# Shaping a minibinder against sporulation initiation phosphotransferase F

Sporulation initiation phosphotransferase F, or Spo0F, belongs to the phosphate relay that starts spore formation in Bacilli. The site of interest is a largely helical surface with a hydrophobic centre and charged edges.

Target sequence: MKGKVLIVDDQFGIRILLNEVLQKEGYDTYQAANGVHALEIVTKYSPDLVLLDMKIPGMDGIEILKRMKVIDPDIRVIIMTAYGELDMIQEAKELGALTHFAKPFDIDDIRAAVKKYIPISTN

Starting binder, 65 residues: SLTKAQRLRKYRTLAGYYASIDKKLRDQGAAPAILQEVFDGFLTLALPKDRPEMRRILKEAAAAQ

Modelled complex:
Amino acid sequence: MKGKVLIVDDQFGIRILLNEVLQKEGYDTYQAANGVHALEIVTKYSPDLVLLDMKIPGMDGIEILKRMKVIDPDIRVIIMTAYGELDMIQEAKELGALTHFAKPFDIDDIRAAVKKYIPISTN
Amino acid sequence: SLTKAQRLRKYRTLAGYYASIDKKLRDQGAAPAILQEVFDGFLTLALPKDRPEMRRILKEAAAAQ
């Protein structure tokens, strides 16, 4: 088993894109359209890595990141931003985000980052 | 810090994924509203200033199926 990845983005097209890419790489994937559902999935399924879109309407991405770290202090988070979000990126990294991708992102770079940061299975 | 040419290359790569997903969903009989949600999501991957061109790139990729 390669690991569990949670995709958090309000845009169905982006969720289906990332889901297909990561499932093809052999990961178990979960999808959430909002922060409340994302936190429920973190609590219930303990994903190894989260791809967190910071620009979901009605959601404070920094607050969701904080709450994820409270639920699971070892959770690995990569943030996704729309563009030009330097202060948000710095704040997220101070909270333990591993790296970031600005849109437009390169799918190959996302694939490589997930492989780099997801824990290697010992089972 | 990407040039316009570099951004357009990324958009065309993303449009390839869009066209494949769009075709799969159409083959499965997806409702027009679902197809539109996919299109709209891909459009948000472009910078706002590039979205008129991204819209055209996405449509061209799907038409070339």
């Amino acid at each position: 088993m390669k690991g569990k990845v949670l995709i958090v983005d309000d845009q169905f097209g982006i969720r289906i894109l990332l889901n297909e890419v990561l499932q093809k790489e052999g990961y178990d994937t979960y999808q959430a359209a909002n922060g409340v559902h994302a936190l429920e999935i973190v609590t219930k399924y303990s994903p190894d890595l989260v791809l967190l879109d910071m620009k979901i309407p009605g959601m404070d991405g920094i607050e969701i990141l904080k709450r994820m770290k409270v639920i699971d202090p070892d959770i690995r988070v990569i943030i996704m931003t729309a563009y030009g979000e330097l202060d948000m990126i710095q704040e997220a990294k101070e909270l333990g985000a591993l790296t970031h991708f600005a849109k437009p992102f390169d799918i190959d770079d996302i694939r490589a980052a997930v492989k780099k940061y997801i824990p290697i299975s010992t089972n | 810090s990407l040039t316009k040419a570099q951004r357009l290359r990324k958009y065309r790569t993303l449009a390839g994924y869009y066209a494949s997903i769009d075709k799969k969903l159409r083959d499965q009989g997806a409702a027009p509203a679902i197809l539109q949600e996919v299109f709209d999501g891909f459009l948000t991957l472009a910078l706002p200033k590039d979205r008129p061109e991204m819209r055209r790139i996405l449509k061209e990729a799907a038409a070339a199926q």

Every structure and outcome here is computed rather than measured, with each effect coming from a comparison of predicted interfaces.

The binder's first helix runs from target Asp106 and Ile107 across to target Ile16, Leu17 and Glu20. Its second helix meets target Phe12, Ile14, Leu17 and the loop around Pro104. Mutations always refer to the binder, and each variant is built on and compared with the current lead, initially the starting design.

## The helices and the loop beyond them

Problem: How would Lys10→Gln in the first helix, with Leu45→Val in the second, change engagement with the target?

Solution: Predicted engagement weakens greatly. Lys10 forms a salt bridge with target Asp106, which neutral glutamine only grazes. The shorter valine keeps target Ile14 but trades Lys103 and Phe105 for Pro104. Lost charge, lost reach or both could be responsible.

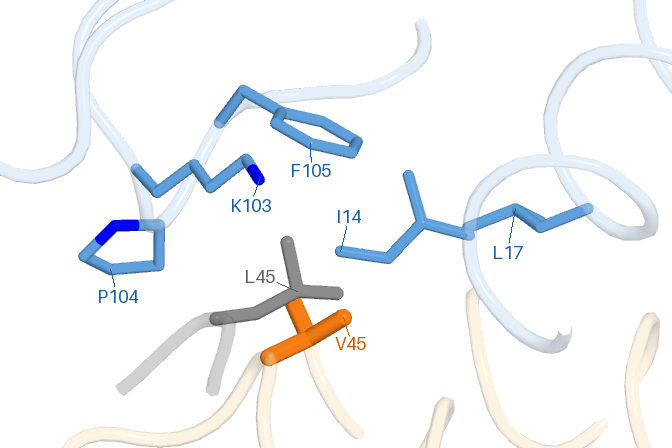
Leu45→Val near target Ile14, Lys103, Pro104 and Phe105, with the old side chain gray, the new one orange and target residues blue. Throughout, dashed lines are the polar contacts of just the one model drawn; some don't hold up in repeat predictions, and the text doesn't count them.

Problem: Is Tyr11→Leu in the first helix, with Phe42→Tyr in the second, favourable for binding?

Solution: No, the prediction is unfavourable. Leucine rests on target Pro104 as Tyr11 does, while Tyr42 keeps target Leu17 and adds Gly13. The contacts offer no clear explanation, though a hydroxyl may be costly on this nonpolar patch.

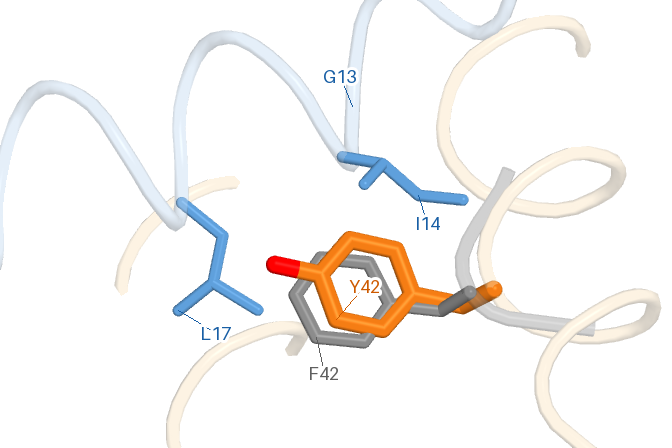
Phe42→Tyr beside target Gly13, Ile14 and Leu17.

Problem: With Phe42→Tyr and Leu45→Ile, both in the second helix, does the variant bind more tightly or more loosely?

Solution: Far more loosely, by prediction, and its position on the target becomes uncertain. In the current lead, Phe42 covers target Leu17, and Leu45 lies against target Ile14, Lys103 and Phe105. Isoleucine branches closer to the backbone and may fit differently, but the two mutations cannot be separated.

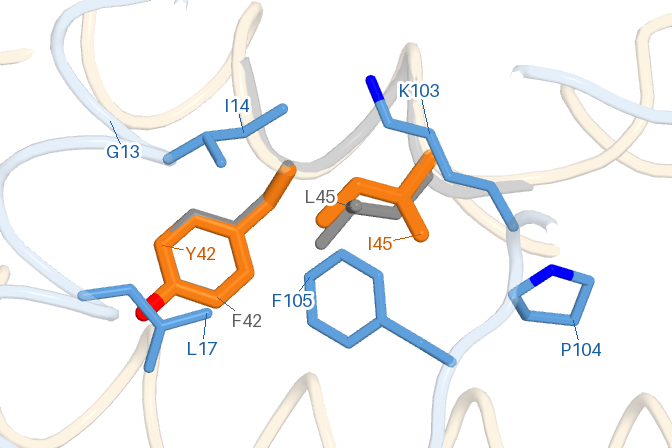
Leu45→Ile and Phe42→Tyr, laid onto the earlier pose, near target Ile14, Leu17 and Phe105.

Problem: Is binding better after Asp50→Glu in the loop following the second helix, with Pro52→Ala in the third helix?

Solution: Yes, predicted binding is better, and this variant becomes the current lead. Neither position touches the target consistently, before or after. Elsewhere, binder Thr44 gains a hydrogen bond to target Gln11. The effect is presumably indirect, perhaps through backbone geometry, and neither mutation can take the credit alone.

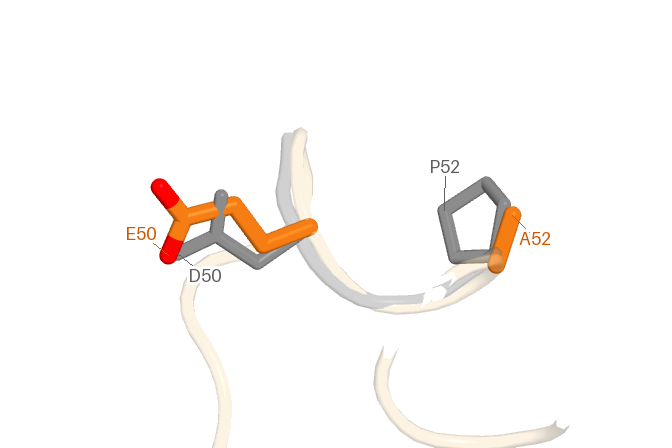
Asp50→Glu and Pro52→Ala, with the old binder laid onto the new pose and no target residue close enough to draw.

## The central face and its polar edges

Problem: What does Tyr17→Thr, in the middle of the first helix, do to engagement?

Solution: It sharply weakens predicted engagement. Tyrosine spreads over target Leu17, Glu20, Val21 and Ile107 and hydrogen-bonds to target Arg111. Threonine retains only Leu17, and a new contact between binder Ile21 and target Glu20 does not compensate. The position appears to need a broad ring with a polar tip.

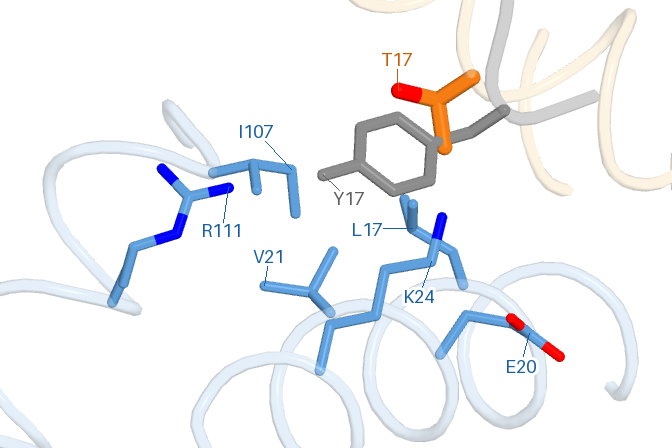
Tyr17→Thr among target Leu17, Glu20, Val21, Ile107 and Arg111.

Problem: Would you call Thr44→Asn, in the second helix, a favourable change?

Solution: It is predicted to be unfavourable. Asparagine preserves the hydrogen bond to target Gln11 and also leans against that residue, while binder Tyr11 and Ile21 pick up contacts. These additions do not explain the decline, and they show that more contact need not mean a better design.

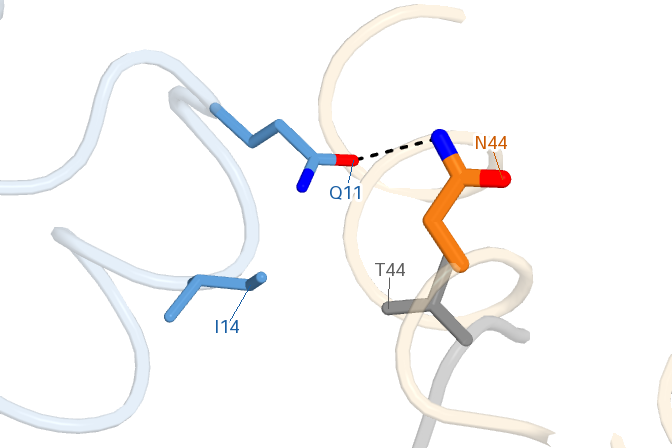
Thr44→Asn beside target Gln11 and Ile14.

Problem: Do Lys10→Met and Leu25→Val, at opposite ends of the first helix's binding face, tighten or loosen binding?

Solution: They loosen modelled binding greatly, leaving no reliable placement. In the current lead, Lys10 pairs with target Asp106 and Asp108, and Leu25 sits on target Ile16. Methionine has no charge and valine has less reach, so either end may lose its hold.

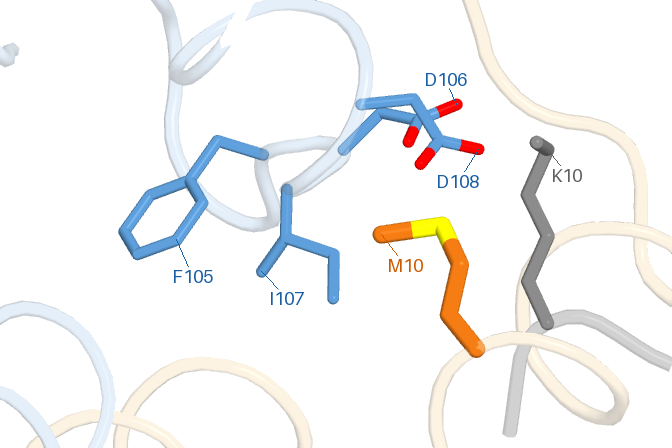
Lys10→Met, laid onto the earlier pose, near target Asp106 and Asp108.

Problem: Is binding better after Tyr17→Met and Phe42→Gln, or not?

Solution: It is predicted to be far worse, with no dependable arrangement of the complex. Both original rings, one from each helix, cover target Leu17. Methionine cannot reproduce tyrosine's hydrogen bond to target Arg111, and glutamine brings a polar amide to a greasy surface. Either could contribute.

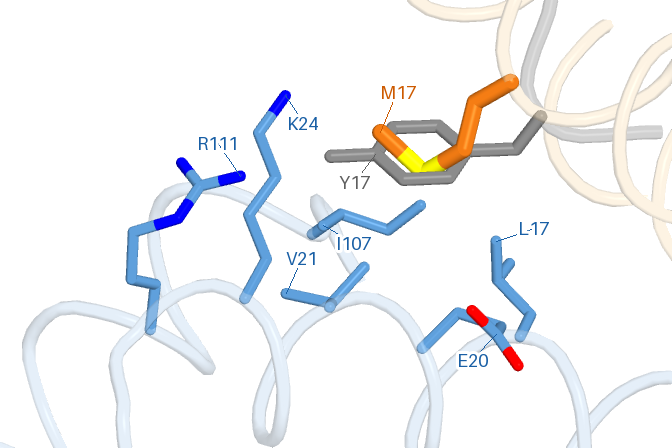
Tyr17→Met near target Leu17, Val21, Ile107 and Arg111.

Problem: How would Ile21→Glu in the first helix, with Phe42→Trp in the second, alter engagement?

Solution: Computed engagement falls steeply, and the binder's position is in doubt. Ile21 normally lies on target Ile16, so glutamate would put a negative charge on a hydrophobic patch near target Glu20. Tryptophan might also crowd target Leu17, although this pairing cannot establish that.

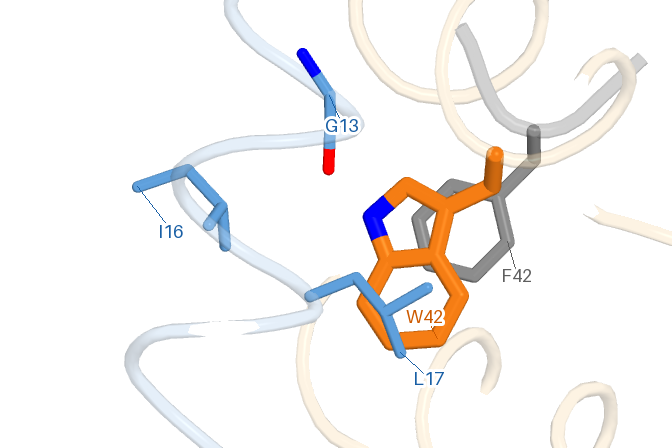
Phe42→Trp near target Gly13, Ile16 and Leu17.

## The hydrophobic surface from target Phe12 to Ile107

Problem: Is Ile21→Phe, taken alone, favourable?

Solution: No, the model finds it strongly unfavourable. The ring keeps target Ile16 and adds Leu17 and Glu20. Binder Tyr11 and Leu45 also gain contacts, but Thr44 loses its hydrogen bond to target Gln11. Such distant changes suggest that the ring fits only by shifting the binder.

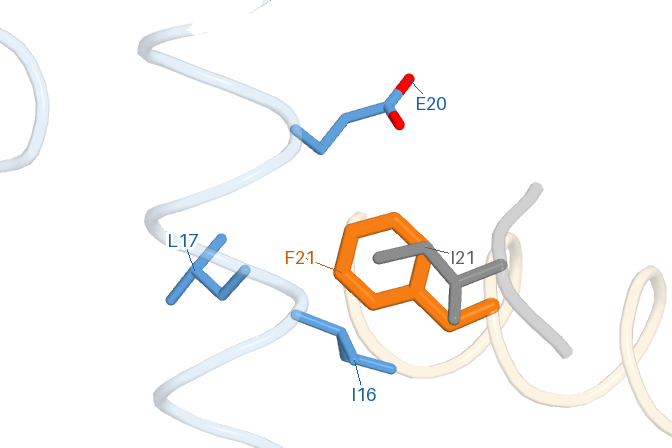
Ile21→Phe against target Ile16, Leu17 and Glu20.

Problem: Does a variant with Leu25→Phe in the first helix and Thr44→Tyr in the second bind more tightly than the current lead?

Solution: It is expected to bind about as well, and is not carried forward. Phe25 keeps target Ile16 and reaches Phe12, whereas Tyr44 gives up the hydrogen bond and merely brushes target Gln11. Binder Tyr11 and Ile21 gain contacts, and Leu47 leaves target Pro104. Gains and losses may cancel, or each may matter little.

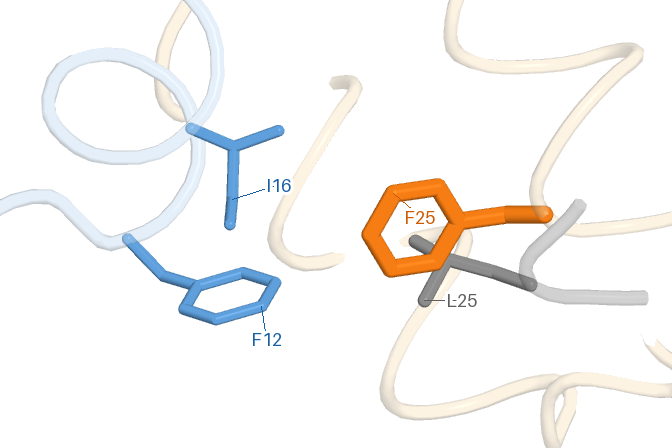
Leu25→Phe beside target Phe12 and Ile16.

Problem: Is binding improved by Tyr17→Arg, together with Ala46→Gly just past the second helix?

Solution: No, it is far worse in the prediction, which settles on no convincing pose. Arginine removes the ring lying over target Val21 and Ile107 and could repel target Arg111. Ala46 only skims target Pro104, but glycine might loosen the loop, so the cause remains unassigned.

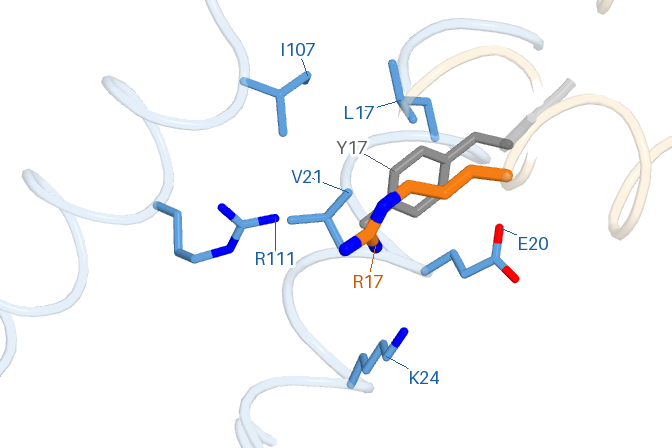
Tyr17→Arg near target Val21, Ile107 and Arg111.

Problem: How does engagement respond to Leu14→Phe in the first helix?

Solution: It weakens greatly in the model. Phenylalanine keeps leucine's partners, target Leu17 and Ile107, and adds Phe105. Binder Tyr17, Ile21 and Thr44 gain contacts too, but Lys10 loses its salt bridge to target Asp106. The extra bulk plausibly pushes that part of the helix out of position.

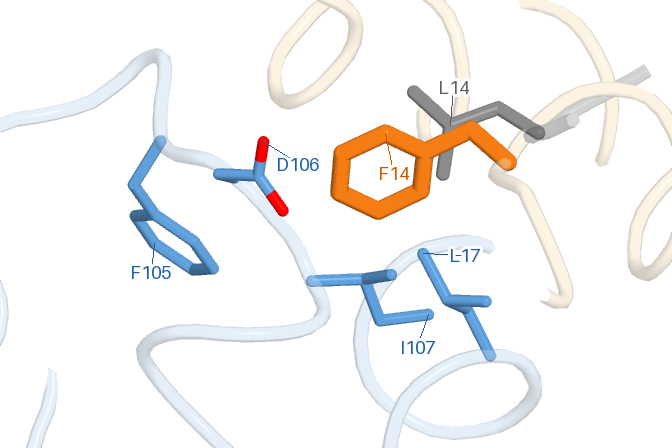
Leu14→Phe among target Leu17, Phe105, Asp106 and Ile107.

Problem: Is Gly41→Phe, in the second helix, a favourable change?

Solution: Yes, it is predicted to be favourable, and it joins the current lead. Glycine hardly reaches target Gln11, Gly13 and Ile14, whereas the ring settles against target Gly13, Ile14 and Leu17. Because Gly13 has no side chain, there is probably a hollow here to fill.

The surrounding interface adjusts. Binder Tyr17 reaches target Lys24, binder Ser20 hydrogen-bonds to target Glu20, and binder Ile21 leans on that same glutamate. The design improves even though Thr44 loses its hydrogen bond and Leu45 leaves target Ile14 and Phe105.

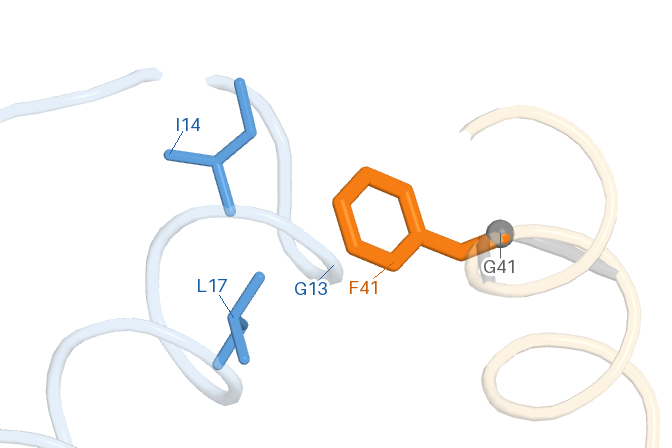
Gly41→Phe against target Gly13, Ile14 and Leu17, with the old binder laid onto the new pose.

## Around target Leu17 and Glu20

Problem: Does Phe42→Met, next door, make binding tighter or looser?

Solution: Neither; predicted binding is about the same, and the current lead keeps Phe42. Methionine makes only glancing contact with target Leu17, which the ring covers. With binder Phe41 now on that leucine too, a flexible nonpolar side chain may be enough here.

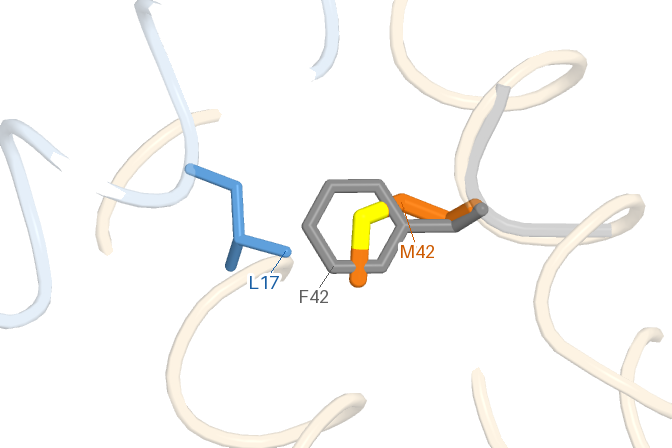
Phe42→Met beside target Leu17.

Problem: Is binding better with Lys10→Pro and Tyr17→Glu, both in the first helix?

Solution: No, computed binding is far worse, and no trustworthy pose emerges. Proline cannot form lysine's salt bridges to target Asp106 and Asp108, and it tends to disrupt helices. Glutamate could in principle pair with target Arg111, but lacks tyrosine's broad surface for target Leu17, Val21 and Ile107. Their separate costs are unknown.

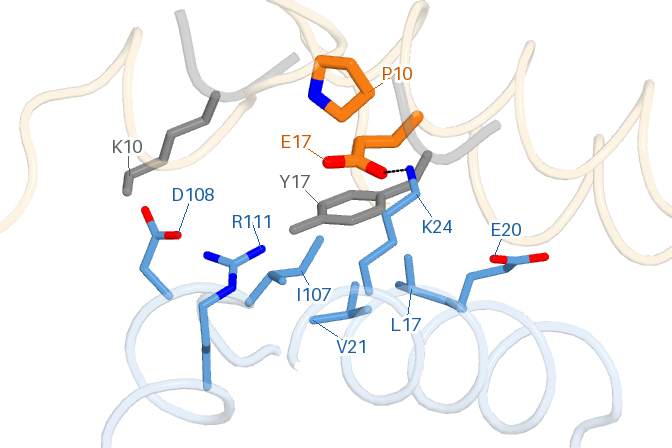
Tyr17→Glu and Lys10→Pro near target Leu17, Ile107, Asp108 and Arg111.

Problem: How would Ile21→Leu change engagement?

Solution: It weakens predicted engagement. Leucine touches target Ile16 and Glu20 just as isoleucine does, but binder Tyr17 loses contact with target Leu17. Since the two side chains are isomers, the branching pattern probably matters for how the helix seats.

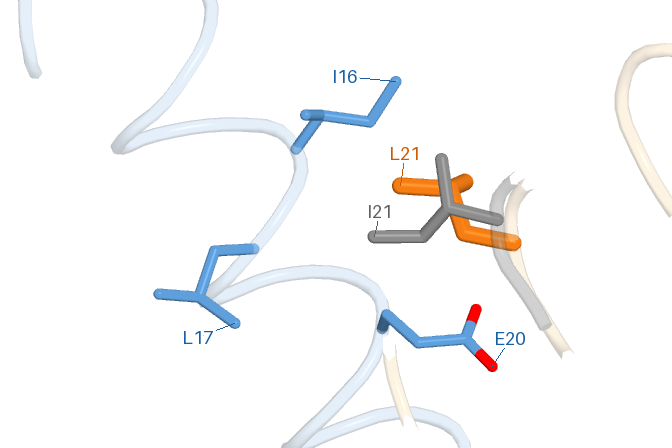
Ile21→Leu against target Ile16, Leu17 and Glu20.

Problem: Would Ile21→Tyr be favourable?

Solution: It is predicted to be strongly unfavourable. Tyrosine keeps target Ile16 and Glu20, and binder Lys24 gains a hydrogen bond to target Gln23. However, binder Leu25 loses target Ile16, binder Ile34 loses target Phe12, and binder Phe41 loses target Leu17. Like phenylalanine at this position, the ring seems to displace the surrounding interface.

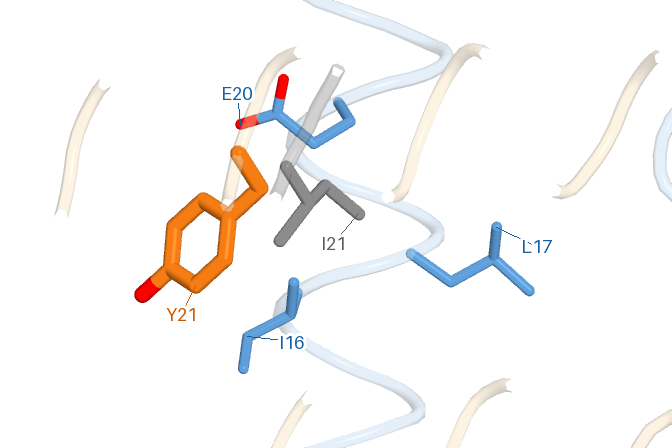
Ile21→Tyr against target Ile16, Leu17 and Glu20.

## What this target wants from a binder

The best design overall carries Gly41→Phe, Asp50→Glu and Pro52→Ala. Its predicted binding is far better than the starting design's, and its interface is modelled with confidence.

Final sequence: SLTKAQRLRKYRTLAGYYASIDKKLRDQGAAPAILQEVFDFFLTLALPKERAEMRRILKEAAAAQ

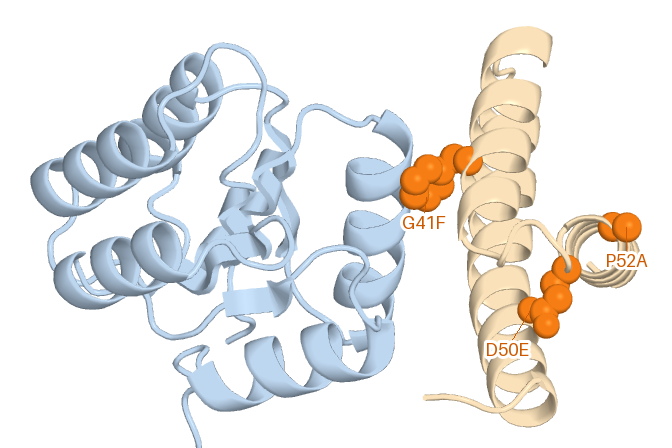
The final complex, with the target pale blue, the binder pale orange and the side chains that differ from the start as orange spheres.

The predictions favor a closely fitted hydrophobic centre around target Leu17. On the binder, that means Tyr17 spanning the surface and reaching target Arg111, Leu14 against target Ile107, Ile21 against target Ile16, and Phe41 over target Gly13 and Ile14. Position 42 accepts phenylalanine or, with Phe41 present, methionine. Binder Leu25 extends the patch over target Ile16, while binder Ile34, Glu37 and Val38 surround target Phe12.

At the edges, they favor complementary polar groups. Binder Lys10 faces target Asp106 and Asp108, and binder Ser20 and Lys24 face target Glu20. Every variant replacing Lys10 does far worse, though each carries a second mutation. Glu50 and Ala52 help as a pair, apparently indirectly.

The predictions argue against shrinking Tyr17, putting rings at positions 14 or 21, and even exchanging Ile21 for leucine. They favor added bulk where the target leaves room, as at position 41, and otherwise side chains that preserve the existing fit.